# Supplementary Note: Sequential Edits to a Helical Minibinder Against Hypoxic Response Protein 1

The target was hypoxic response protein 1, possibly a single domain of it.

Target sequence: MKIRDVMTRDVHLARPGDTIQDVASRMARGGFGFVPVADGDRLIGTITDRDIVVRALATGAAPSATVVEFITRDAQTVLDTDDLKVVLDLMGSKQIRRAPVVDKNGRVVGVVSLGDLSTRVKEKYAGETLESISR

Starting binder sequence: QEEDDITFAKAFRMAIRHVLSRMDKRDDEDEEWAGFMLVLFMWWFLMKYAKKLSKETAAYIRRMLRKLIKELAKKDQ

Here is the predicted structure of the unmutated complex.
């Protein structure tokens, strides 16, 4: 099972020049807290609801300040072709709850969460158990 | 009056309801996540409805939001 089979494809991207007001309002209205930031095809970092509050709002940044000022630049990524179990182990060991999914060219094609991966593993085991019982 | 339609209590209840509805989708999540999302929702709400709030109500909400932001930022250390 590959990451591309389970990842969220409806990715909420931001551009480096987007304002924190725009990104924060999208998070609040949409109920998501993790946004990859890309310059064209190139992922340059990530930003979370926590980052906006702690790095921008708490330090008095104007609503017009750009998101690029506050991103995490060395964000861990995973490939859409990576094995689900390998990614689950990686995210667990690095204590990562969400990661951008990139293709071989570095283009963001999805987002994956530790919770979603754990759920898919549980569904696989439950399906295998049911199949064994039916014998 | 516009301020009767958009009171602090109504805005606060809407923000809490919104955050709680998202928590049901995020099992085993960090309790701090709810606080950060509440701040962002209240900040967005203030920006959208500032003209419909009385100056006193807007100032009060802004002051409380600032206090909550500072508290959350301290716990992040």
């Amino acid at each position: 099972m590959k990451i591309r089979d389970v990842m969220t494809r409806d990715v909420h991207l931001a551009r480096p020049g987007d304002t924190i007001q725009d990104v924060a309002s999208r998070m609040a209205r949409g109920g998501f807290g993790f946004v990859p930031v890309a310059d064209g095809d190139r992922l340059i970092g990530t930003i979370t609801d926590r980052d906006i509050v702690v790095r921008a709002l708490a330090t008095g940044a104007a609503p017009s300040a750009t998101v690029v000022e506050f991103i995490t630049r060395d964000a861990q990524t995973v490939l859409d072709t990576d094995d689900l179990k390998v990614v689950l182990d990686l995210m667990g060991s690095k204590q990562i709850r969400r990661a951008p999914v990139v293709d071989k060219n570095g283009r963001v094609v999805g987002v994956v969460s530790l919770g979603d991966l754990s759920t898919r593993v549980k569904e696989k085991y439950a399906g295998e158990t049911l199949e064994s019982i039916s014998r | 009056q516009e301020e009767d339609d958009i009171t602090f209590a109504k805005a606060f209840r809407m923000a809490i309801r919104h955050v709680l509805s998202r928590m049901d989708k995020r099992d085993d999540e960090d309790e701090e996540w709810a606080g950060f999302m509440l701040v962002l929702f209240m900040w967005w709400f203030l920006m959208k409805y500032a003209k419909k709030l009385s100056k006193e109500t807007a100032a009060y909400i802004r002051r409380m939001l600032r206090k909550l932001i500072k508290e959350l930022a301290k716990k992040d250390q």

All structures and all changes in binding described here were computed; none was measured at the bench.

## 1. Phenylalanine 41 to leucine, with isoleucine 69 to valine

The first mutant carried two edits to the starting design: phenylalanine 41 to leucine and isoleucine 69 to valine. Phe41, on the binder's second helix, packed against the target's Ala28. Ile69, on the third helix, sat against the target's Leu57 and Ala58. Flag on this pair of edits: possible affinity loss, and a large one. The working design stayed as it was. No reliable model of the complex emerged, so the new contacts are unknown. Both edits trimmed greasy side chains, which may have weakened the packing, but the pair could not show which edit mattered.

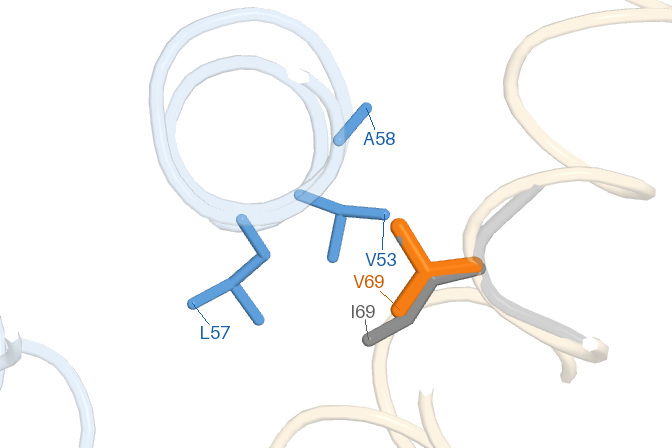
Close-up of isoleucine 69 to valine near the target's Val53, Leu57 and Ala58, with the old side chain in gray, the new one in orange and the target's residues in blue. Throughout, dashed lines are the polar contacts of just the one model drawn; only those that persist from model to model count as bonds in the text.

## 2. Glutamate 32 to aspartate, with isoleucine 69 to glutamine

The next mutant combined glutamate 32 to aspartate with isoleucine 69 to glutamine. Glu32, on helix 2, formed a salt bridge with the target's Arg50, while Ile69 filled its place beside Leu57 and Ala58. With both edits in the binder, it was likely a far poorer binder than the working design, which was kept. Again the modelling gave no trustworthy complex. Aspartate keeps the negative charge on a shorter side chain, whereas glutamine puts a polar group where a greasy one had been. That second change may have been the costlier, though the pair leaves this open.

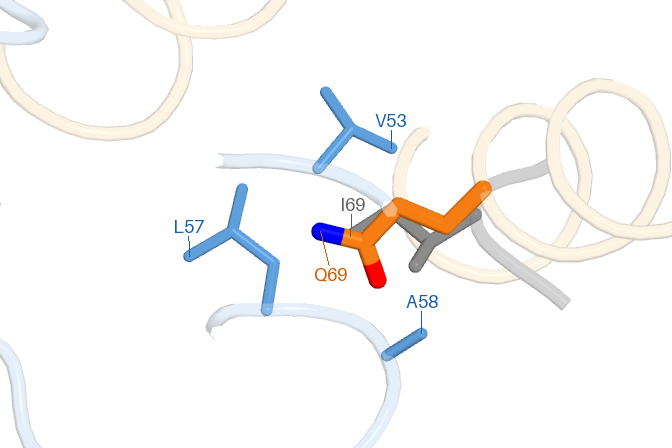
Isoleucine 69 to glutamine, laid onto the earlier design's pose, near the target's Val53, Leu57 and Ala58.

## 3. Isoleucine 69 to valine

This mutant carried isoleucine 69 to valine alone. As before, the residue being replaced packed on the target's Leu57 and Ala58. With the edit, this binder was predicted to grip the target far worse, and the working design did not change. No dependable pose was obtained. Valine is just as greasy as isoleucine but slightly smaller, so the likely reason is a loss of snug filling. The result also showed that this edit was enough by itself to account for a large predicted loss like that of the first mutant; the share of leucine 41 remained unknown.

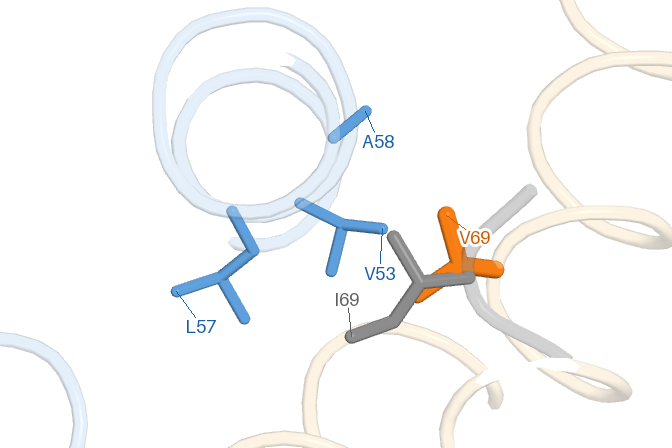
Isoleucine 69 to valine as a single edit, laid onto the earlier design's pose, near the target's Val53, Leu57 and Ala58.

## 4. Tryptophan 44 to alanine

Here the edit was tryptophan 44 to alanine. Trp44, on helix 2, lay against the target's Ser25 and Arg29. Upon this edit, the complex with the target was predicted to form about as readily as before. The mutant was not carried forward. Ala44 still touched Ser25 but no longer reached Arg29. For so drastic a cut in size, the small effect suggests that the large aromatic ring had been contributing little to predicted binding at this spot.

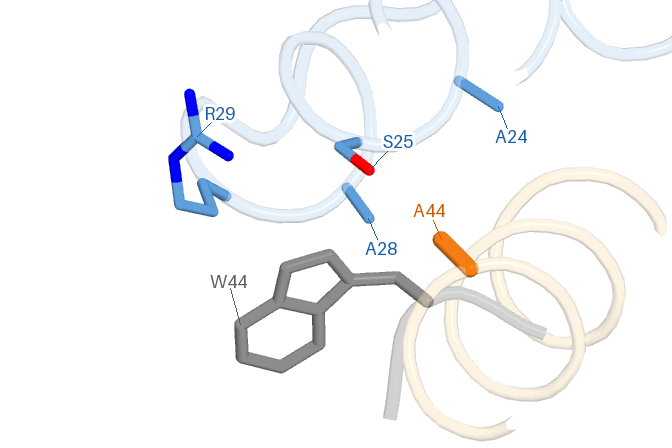
Close-up of tryptophan 44 to alanine near the target's Ala24, Ser25, Ala28 and Arg29.

## 5. Leucine 40 to isoleucine, with isoleucine 69 to threonine

Two edits were made together: leucine 40 to isoleucine and isoleucine 69 to threonine. Leu40, on helix 2, was among the most buried-looking contacts, touching the target's Ala24, Met27, Asp49, Ile52 and Val53. Ile69 held its usual position against Leu57 and Ala58. The double mutant was scored against the working design, and its predicted binding was judged far worse, so the earlier design remained in place. No credible complex was returned. Threonine is smaller and more polar than isoleucine, a plausible cause of weaker packing, but the contribution of isoleucine 40 could not be separated from it.

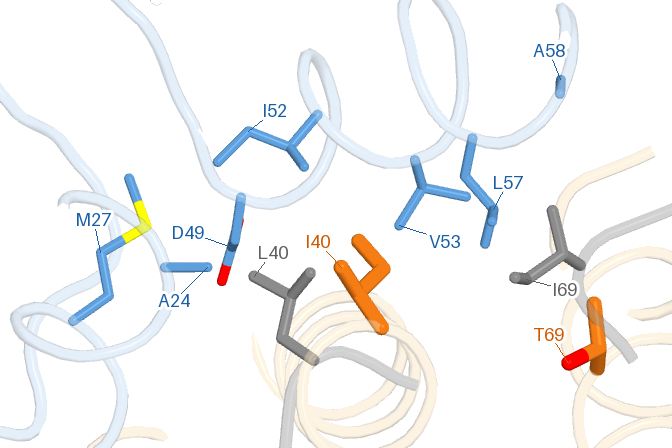
Close-up of leucine 40 to isoleucine and isoleucine 69 to threonine, with the target's Ala24, Met27, Asp49, Ile52, Val53, Leu57 and Ala58.

## 6. Arginine 22 to tyrosine

The edit was arginine 22 to tyrosine, on helix 1. The arginine side chain made a hydrogen bond to the backbone of the target's Gly30 and rested on Gly31. So here is the deal with this mutant: it was predicted to bind the target about the same, and the working design was retained. Tyr22 packed on Gly31 and Phe32, and its side chain hydrogen-bonded to the backbone of Gly33. One polar contact had been exchanged for another, with some aromatic packing added, which may be why the balance hardly moved.

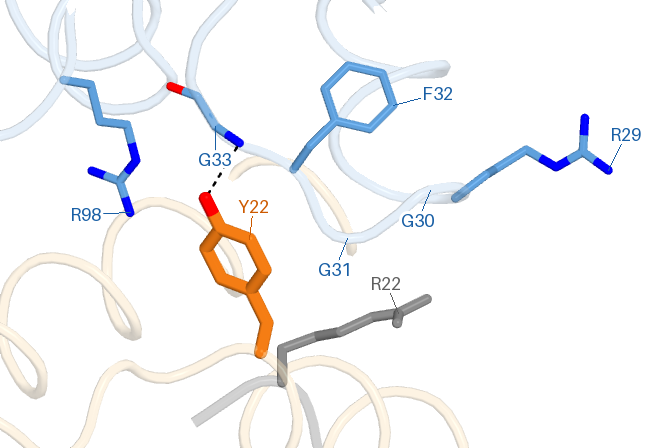
Close-up of arginine 22 to tyrosine near the target's Arg29, Gly30, Gly31, Phe32, Gly33 and Arg98.

## 7. Phenylalanine 36 to tyrosine

Phenylalanine 36 to tyrosine added a hydroxyl group to a ring on helix 2. Phe36 had packed on the target's Asp49, Arg50, Val53 and Val54. Flag on this edit: possible no-op for affinity. The working design therefore stood. Tyr36 kept its packing on Asp49, Arg50 and Val53 and gained a hydrogen bond to Arg50, but lost Val54. Elsewhere, the binder's Glu29 came to pack on the target's Arg97. The new polar contact may simply have offset the lost greasy one.

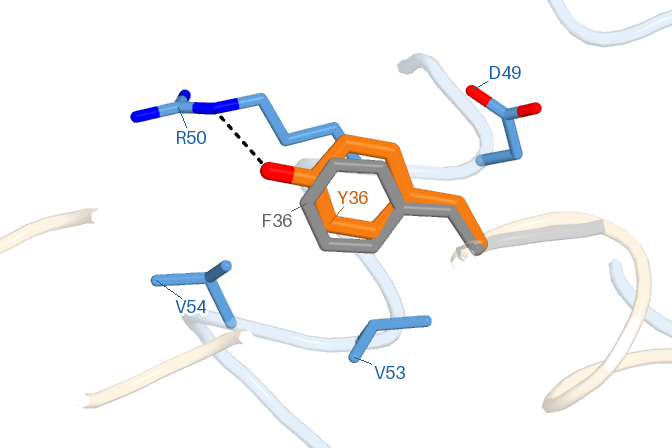
Close-up of phenylalanine 36 to tyrosine near the target's Asp49, Arg50, Val53 and Val54.

## 8. Glutamate 32 to tryptophan

Glutamate 32 to tryptophan replaced a charged side chain with a large aromatic one. Glu32 had been paired with the target's Arg50 through a salt bridge. With tryptophan 32 in the binder, it was likely a far poorer binder than the working design, which was left untouched. The model of the complex was not dependable, so no new contacts can be cited. The sheer bulk of tryptophan may have been hard to accommodate here.

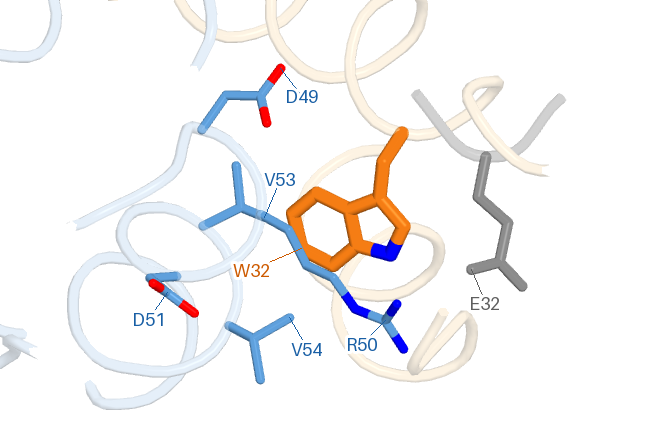
Glutamate 32 to tryptophan, laid onto the earlier design's pose, near the target's Asp49, Arg50, Asp51, Val53 and Val54.

## 9. Histidine 18 to tyrosine

The edit was histidine 18 to tyrosine, on helix 1. His18 had no lasting contact with the target. With tyrosine there, this binder was predicted to grip the target worse, a plain loss rather than a large one, and the working design carried on unchanged. The modelled complex was too uncertain to read. Since the original residue made no steady contact, the interface offers no explanation for the decline.

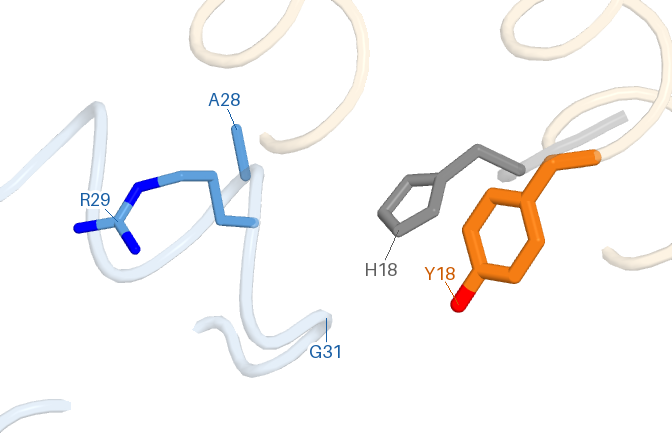
Histidine 18 to tyrosine, laid onto the earlier design's pose, near the target's Ala28, Arg29 and Gly31.

## 10. Alanine 73 to leucine, with aspartate 76 to glutamate

Two helix 3 edits were paired: alanine 73 to leucine and aspartate 76 to glutamate. Ala73 only grazed the target's Ala58, while Asp76 formed a salt bridge with Arg50 and packed on Val54. Upon these edits, the complex was predicted to form far less readily, and the design in hand was kept. Its pose could not be trusted. Glutamate preserves the charge of aspartate, and leucine is much larger than alanine, so crowding is a possible cause, though neither edit was tested alone.

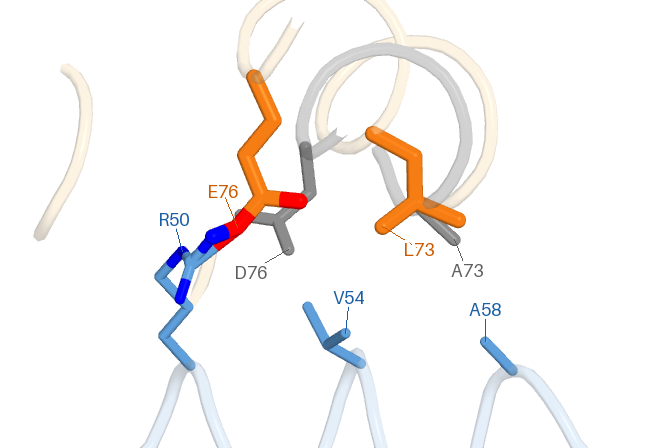
Close-up of aspartate 76 to glutamate and alanine 73 to leucine near the target's Arg50, Val54 and Ala58.

## 11. Tryptophan 33 to arginine

Tryptophan 33 to arginine changed a residue on helix 2 that had made only slight contact with the target's Asp49. The mutant was scored against the working design, and its predicted binding was judged far better. It became the new working design. Arg33 formed a salt bridge with Asp49, although it also sat near the like charge of Arg98. Glu29 now packed on Arg97, and Met37 on Met27 and Ala28. The likely reason is the pairing of opposite charges, which apparently outweighed the nearby repulsion.

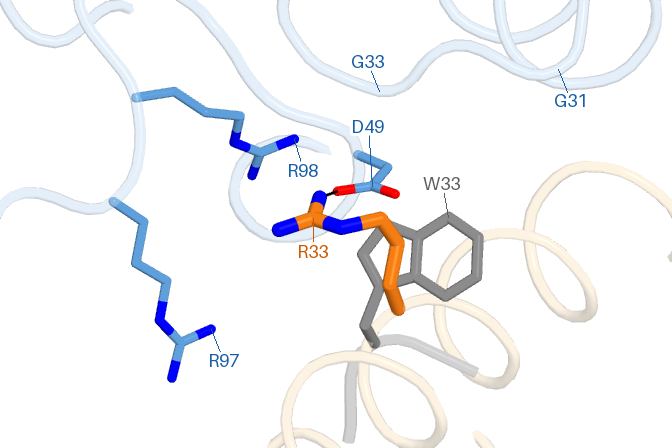
Close-up of tryptophan 33 to arginine near the target's Gly31, Gly33, Asp49, Arg97 and Arg98.

## 12. Arginine 33 to aspartate

From the new working design, arginine 33 to aspartate reversed the charge at the same position. Arg33 had been paired with the target's Asp49, with Arg98 close by. So here is the deal with aspartate 33: it was predicted to bind the target worse, and arginine was kept. Asp33 made no steady contact with the target. The binder's Asp30 gained a salt bridge with Arg97, but Met37 lost its packing on Ala28 and Gly31. A negative side chain cannot pair with Asp49, which probably explains the loss.

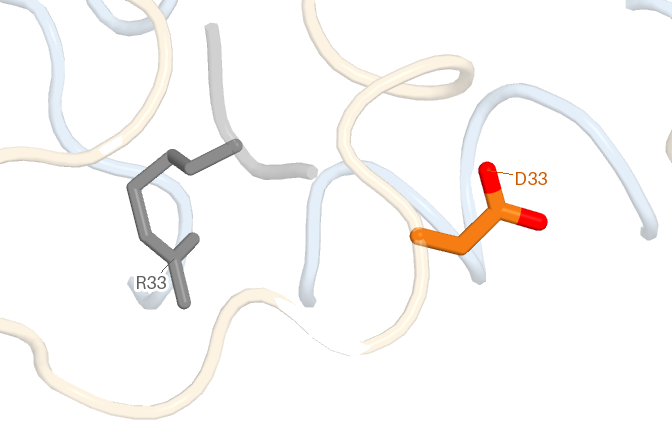
Arginine 33 to aspartate, with the old binder laid onto the new pose and no target residue close enough to be drawn.

## 13. Glutamate 32 to methionine, with methionine 37 to glutamine

This mutant joined glutamate 32 to methionine and methionine 37 to glutamine. In the working design, Glu32 no longer had a steady contact with the target. Met37 packed on Met27, Ala28, Gly31, Phe32 and Asp49. Flag on the two edits: possible affinity gain, of plain size. The mutant replaced its parent as the working design. Met32 still had no steady contact, whereas the side chain of Gln37 hydrogen-bonded to the backbone of Phe32 and to Asp49. Met47 lost its packing on Pro63. The new polar contacts may have helped, but the edits were not separated.

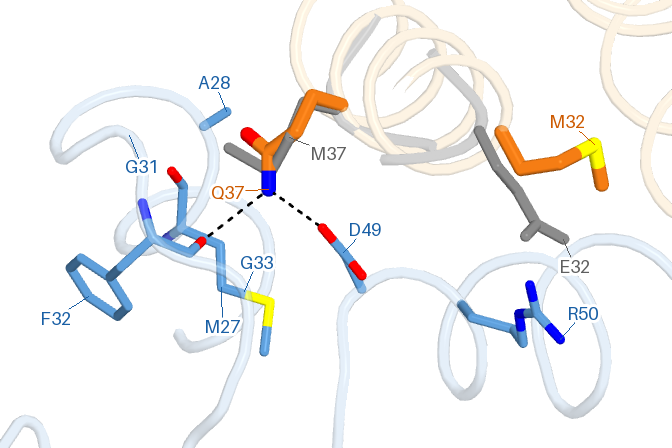
Close-up of methionine 37 to glutamine and glutamate 32 to methionine near the target's Met27, Ala28, Gly31, Phe32, Gly33, Asp49 and Arg50.

## 14. Methionine 47 to glutamine, with lysine 55 to proline

The paired edits were methionine 47 to glutamine and lysine 55 to proline. Met47, on helix 2, packed on the target's Gln21; Lys55, on helix 3, had no steady contact. With both edits in the binder, it was likely on par with the working design, which was retained. Gln47 still packed on Gln21 and added a hydrogen bond to it, while Pro55 touched nothing steadily. Any benefit of the new hydrogen bond was too small to show.

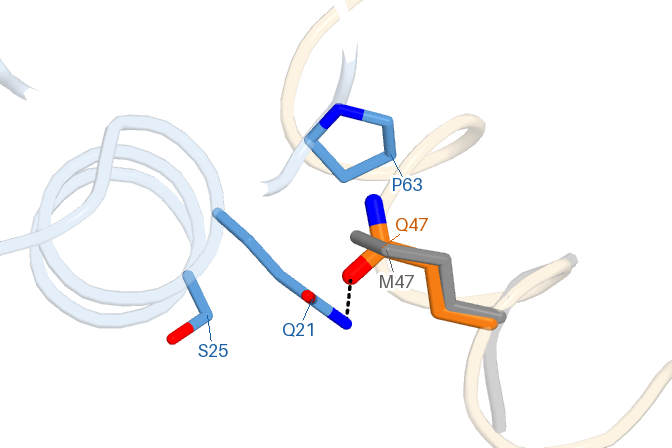
Close-up of methionine 47 to glutamine near the target's Gln21, Ser25 and Pro63.

## 15. Leucine 40 to valine

Leucine 40 to valine was tested alone. Leu40 still packed on the target's Ala24, Met27, Asp49, Ile52 and Val53. With valine, this binder was predicted to grip the target far worse, and leucine was kept. The pose shifted: Val40 packed only on Ala24 and Ala28. Glu29 gained a salt bridge with Arg98, Met32 packed on Arg50 and Phe36 on Ala24, but Phe36 lost Arg50 and Val54, and Gln37 lost its hydrogen bond to the backbone of Phe32. Valine is probably too small to fill leucine's place.

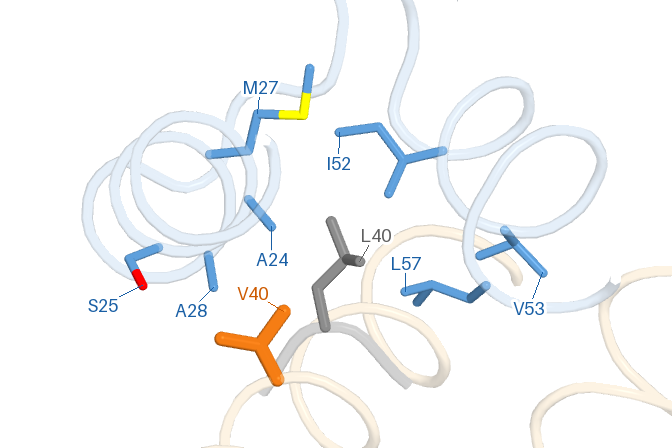
Close-up of leucine 40 to valine near the target's Ala24, Ser25, Met27, Ala28, Ile52, Val53 and Leu57.

## 16. Glutamate 29 to leucine, with aspartate 76 to lysine

Two acidic residues were replaced together: glutamate 29 to leucine and aspartate 76 to lysine. Glu29 packed on and formed a salt bridge with the target's Arg97; Asp76 did the same with Arg50 and also packed on Val54. Upon these edits, the complex was predicted to form far less readily, so neither was adopted. Leu29 had no steady contact, and Lys76 scarcely met Arg50. Met47 regained packing on Pro63. Losing two opposite-charge pairs is the likely reason, with the share of each unknown.

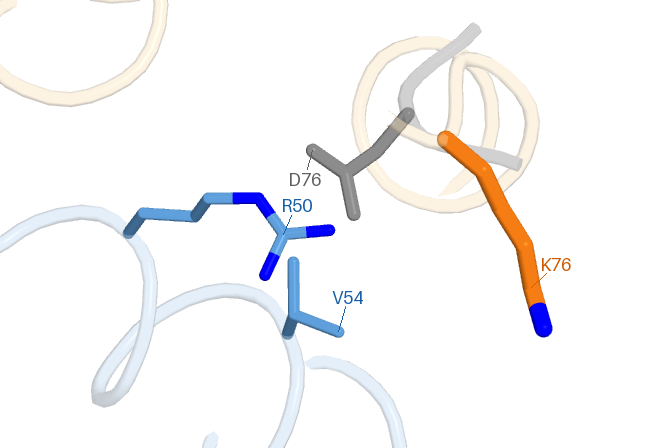
Close-up of aspartate 76 to lysine near the target's Arg50 and Val54.

## 17. Methionine 47 to glutamine

Methionine 47 to glutamine was repeated without the proline. Met47 packed on the target's Gln21. The mutant was scored against the working design, and its predicted binding was judged about equivalent; methionine stayed. Gln47 made a hydrogen bond to Gln21 in place of the packing. A polar contact seems to have substituted for a greasy one at little net cost.

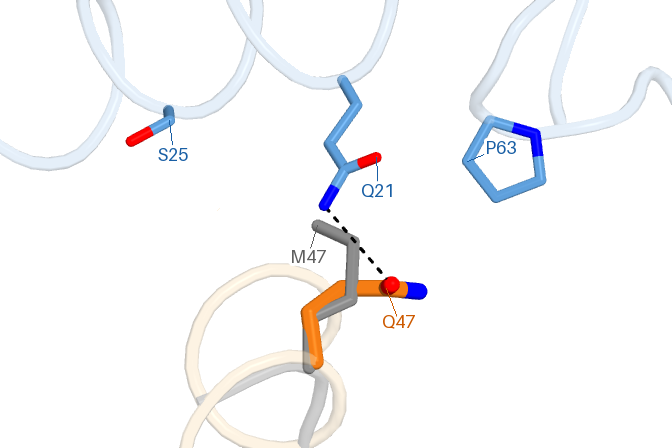
Close-up of methionine 47 to glutamine as a single edit near the target's Gln21, Ser25 and Pro63.

## 18. Arginine 33 to lysine, with isoleucine 69 to leucine

This mutant combined arginine 33 to lysine with isoleucine 69 to leucine. Arg33 held its salt bridge with the target's Asp49, near Arg97 and Arg98, and Ile69 packed on Val53, Leu57 and Ala58. So here is the deal with the pair: it was predicted to bind the target far worse, and the working design remained. Lys33 kept the salt bridge, but Leu69 made only faint contact with its three former partners. Phe36 also lost Val54, and Asp76 its packing on Arg50, while Met47 gained Pro63. The poorer fit of leucine 69 is the likelier cause, though not an isolated one.

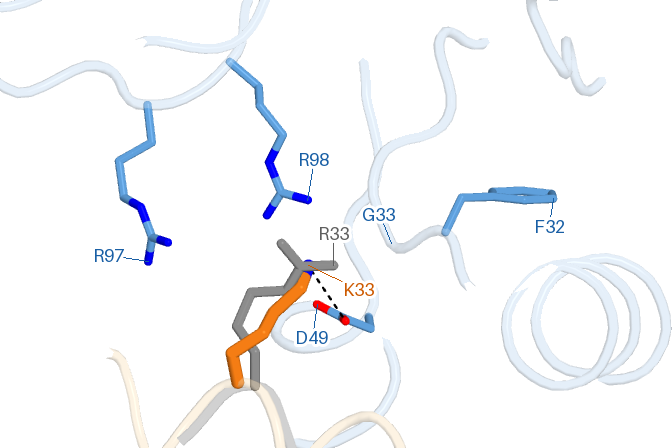
Close-up of arginine 33 to lysine near the target's Phe32, Gly33, Asp49, Arg97 and Arg98.

## Final design

The best design overall was the one carrying tryptophan 33 to arginine, glutamate 32 to methionine and methionine 37 to glutamine. It was predicted to bind far better than the starting design.

Final binder sequence: QEEDDITFAKAFRMAIRHVLSRMDKRDDEDEMRAGFQLVLFMWWFLMKYAKKLSKETAAYIRRMLRKLIKELAKKDQ

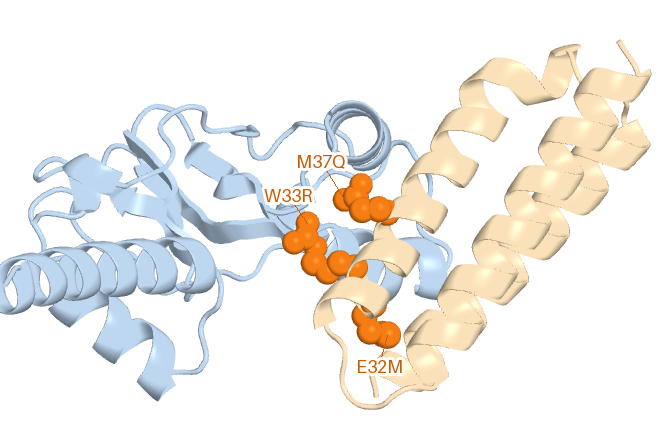
The whole final complex, with the target in pale blue, the binder in pale orange and the side chains that differ from the start shown as orange spheres.

## What this target wants from a binder

The predictions favored a greasy core flanked by well-matched charges. Leucine 40 and isoleucine 69 appeared to carry much of that core. Valine at either position, tested alone, brought a large predicted loss, and every other replacement at 69 did too, though always alongside a second edit. Both positions seem to need their original side chains, not merely something greasy. Tryptophan 43, which packed on the target's Ile20, Gln21, Ala24, Leu57 and Pro63, looks important but was never edited.

Position 33, facing Asp49, favored a positive side chain: arginine was predicted to be far better than tryptophan, and aspartate worse than arginine. Lysine kept the charge pair, but its own effect remains unresolved. Near the target's Arg50 and Arg97, acidic residues at 76 and 29 seem worth keeping, a tentative lesson because they were edited only in pairs. Glutamine 37 came with a predicted gain, shared with methionine 32. Tryptophan at 32 is best avoided.

Positions 22, 36, 44 and 47 tolerated the single edits tried, so they offer room for other needs. Histidine 18 is a caution: a residue without steady target contact can still matter to the prediction.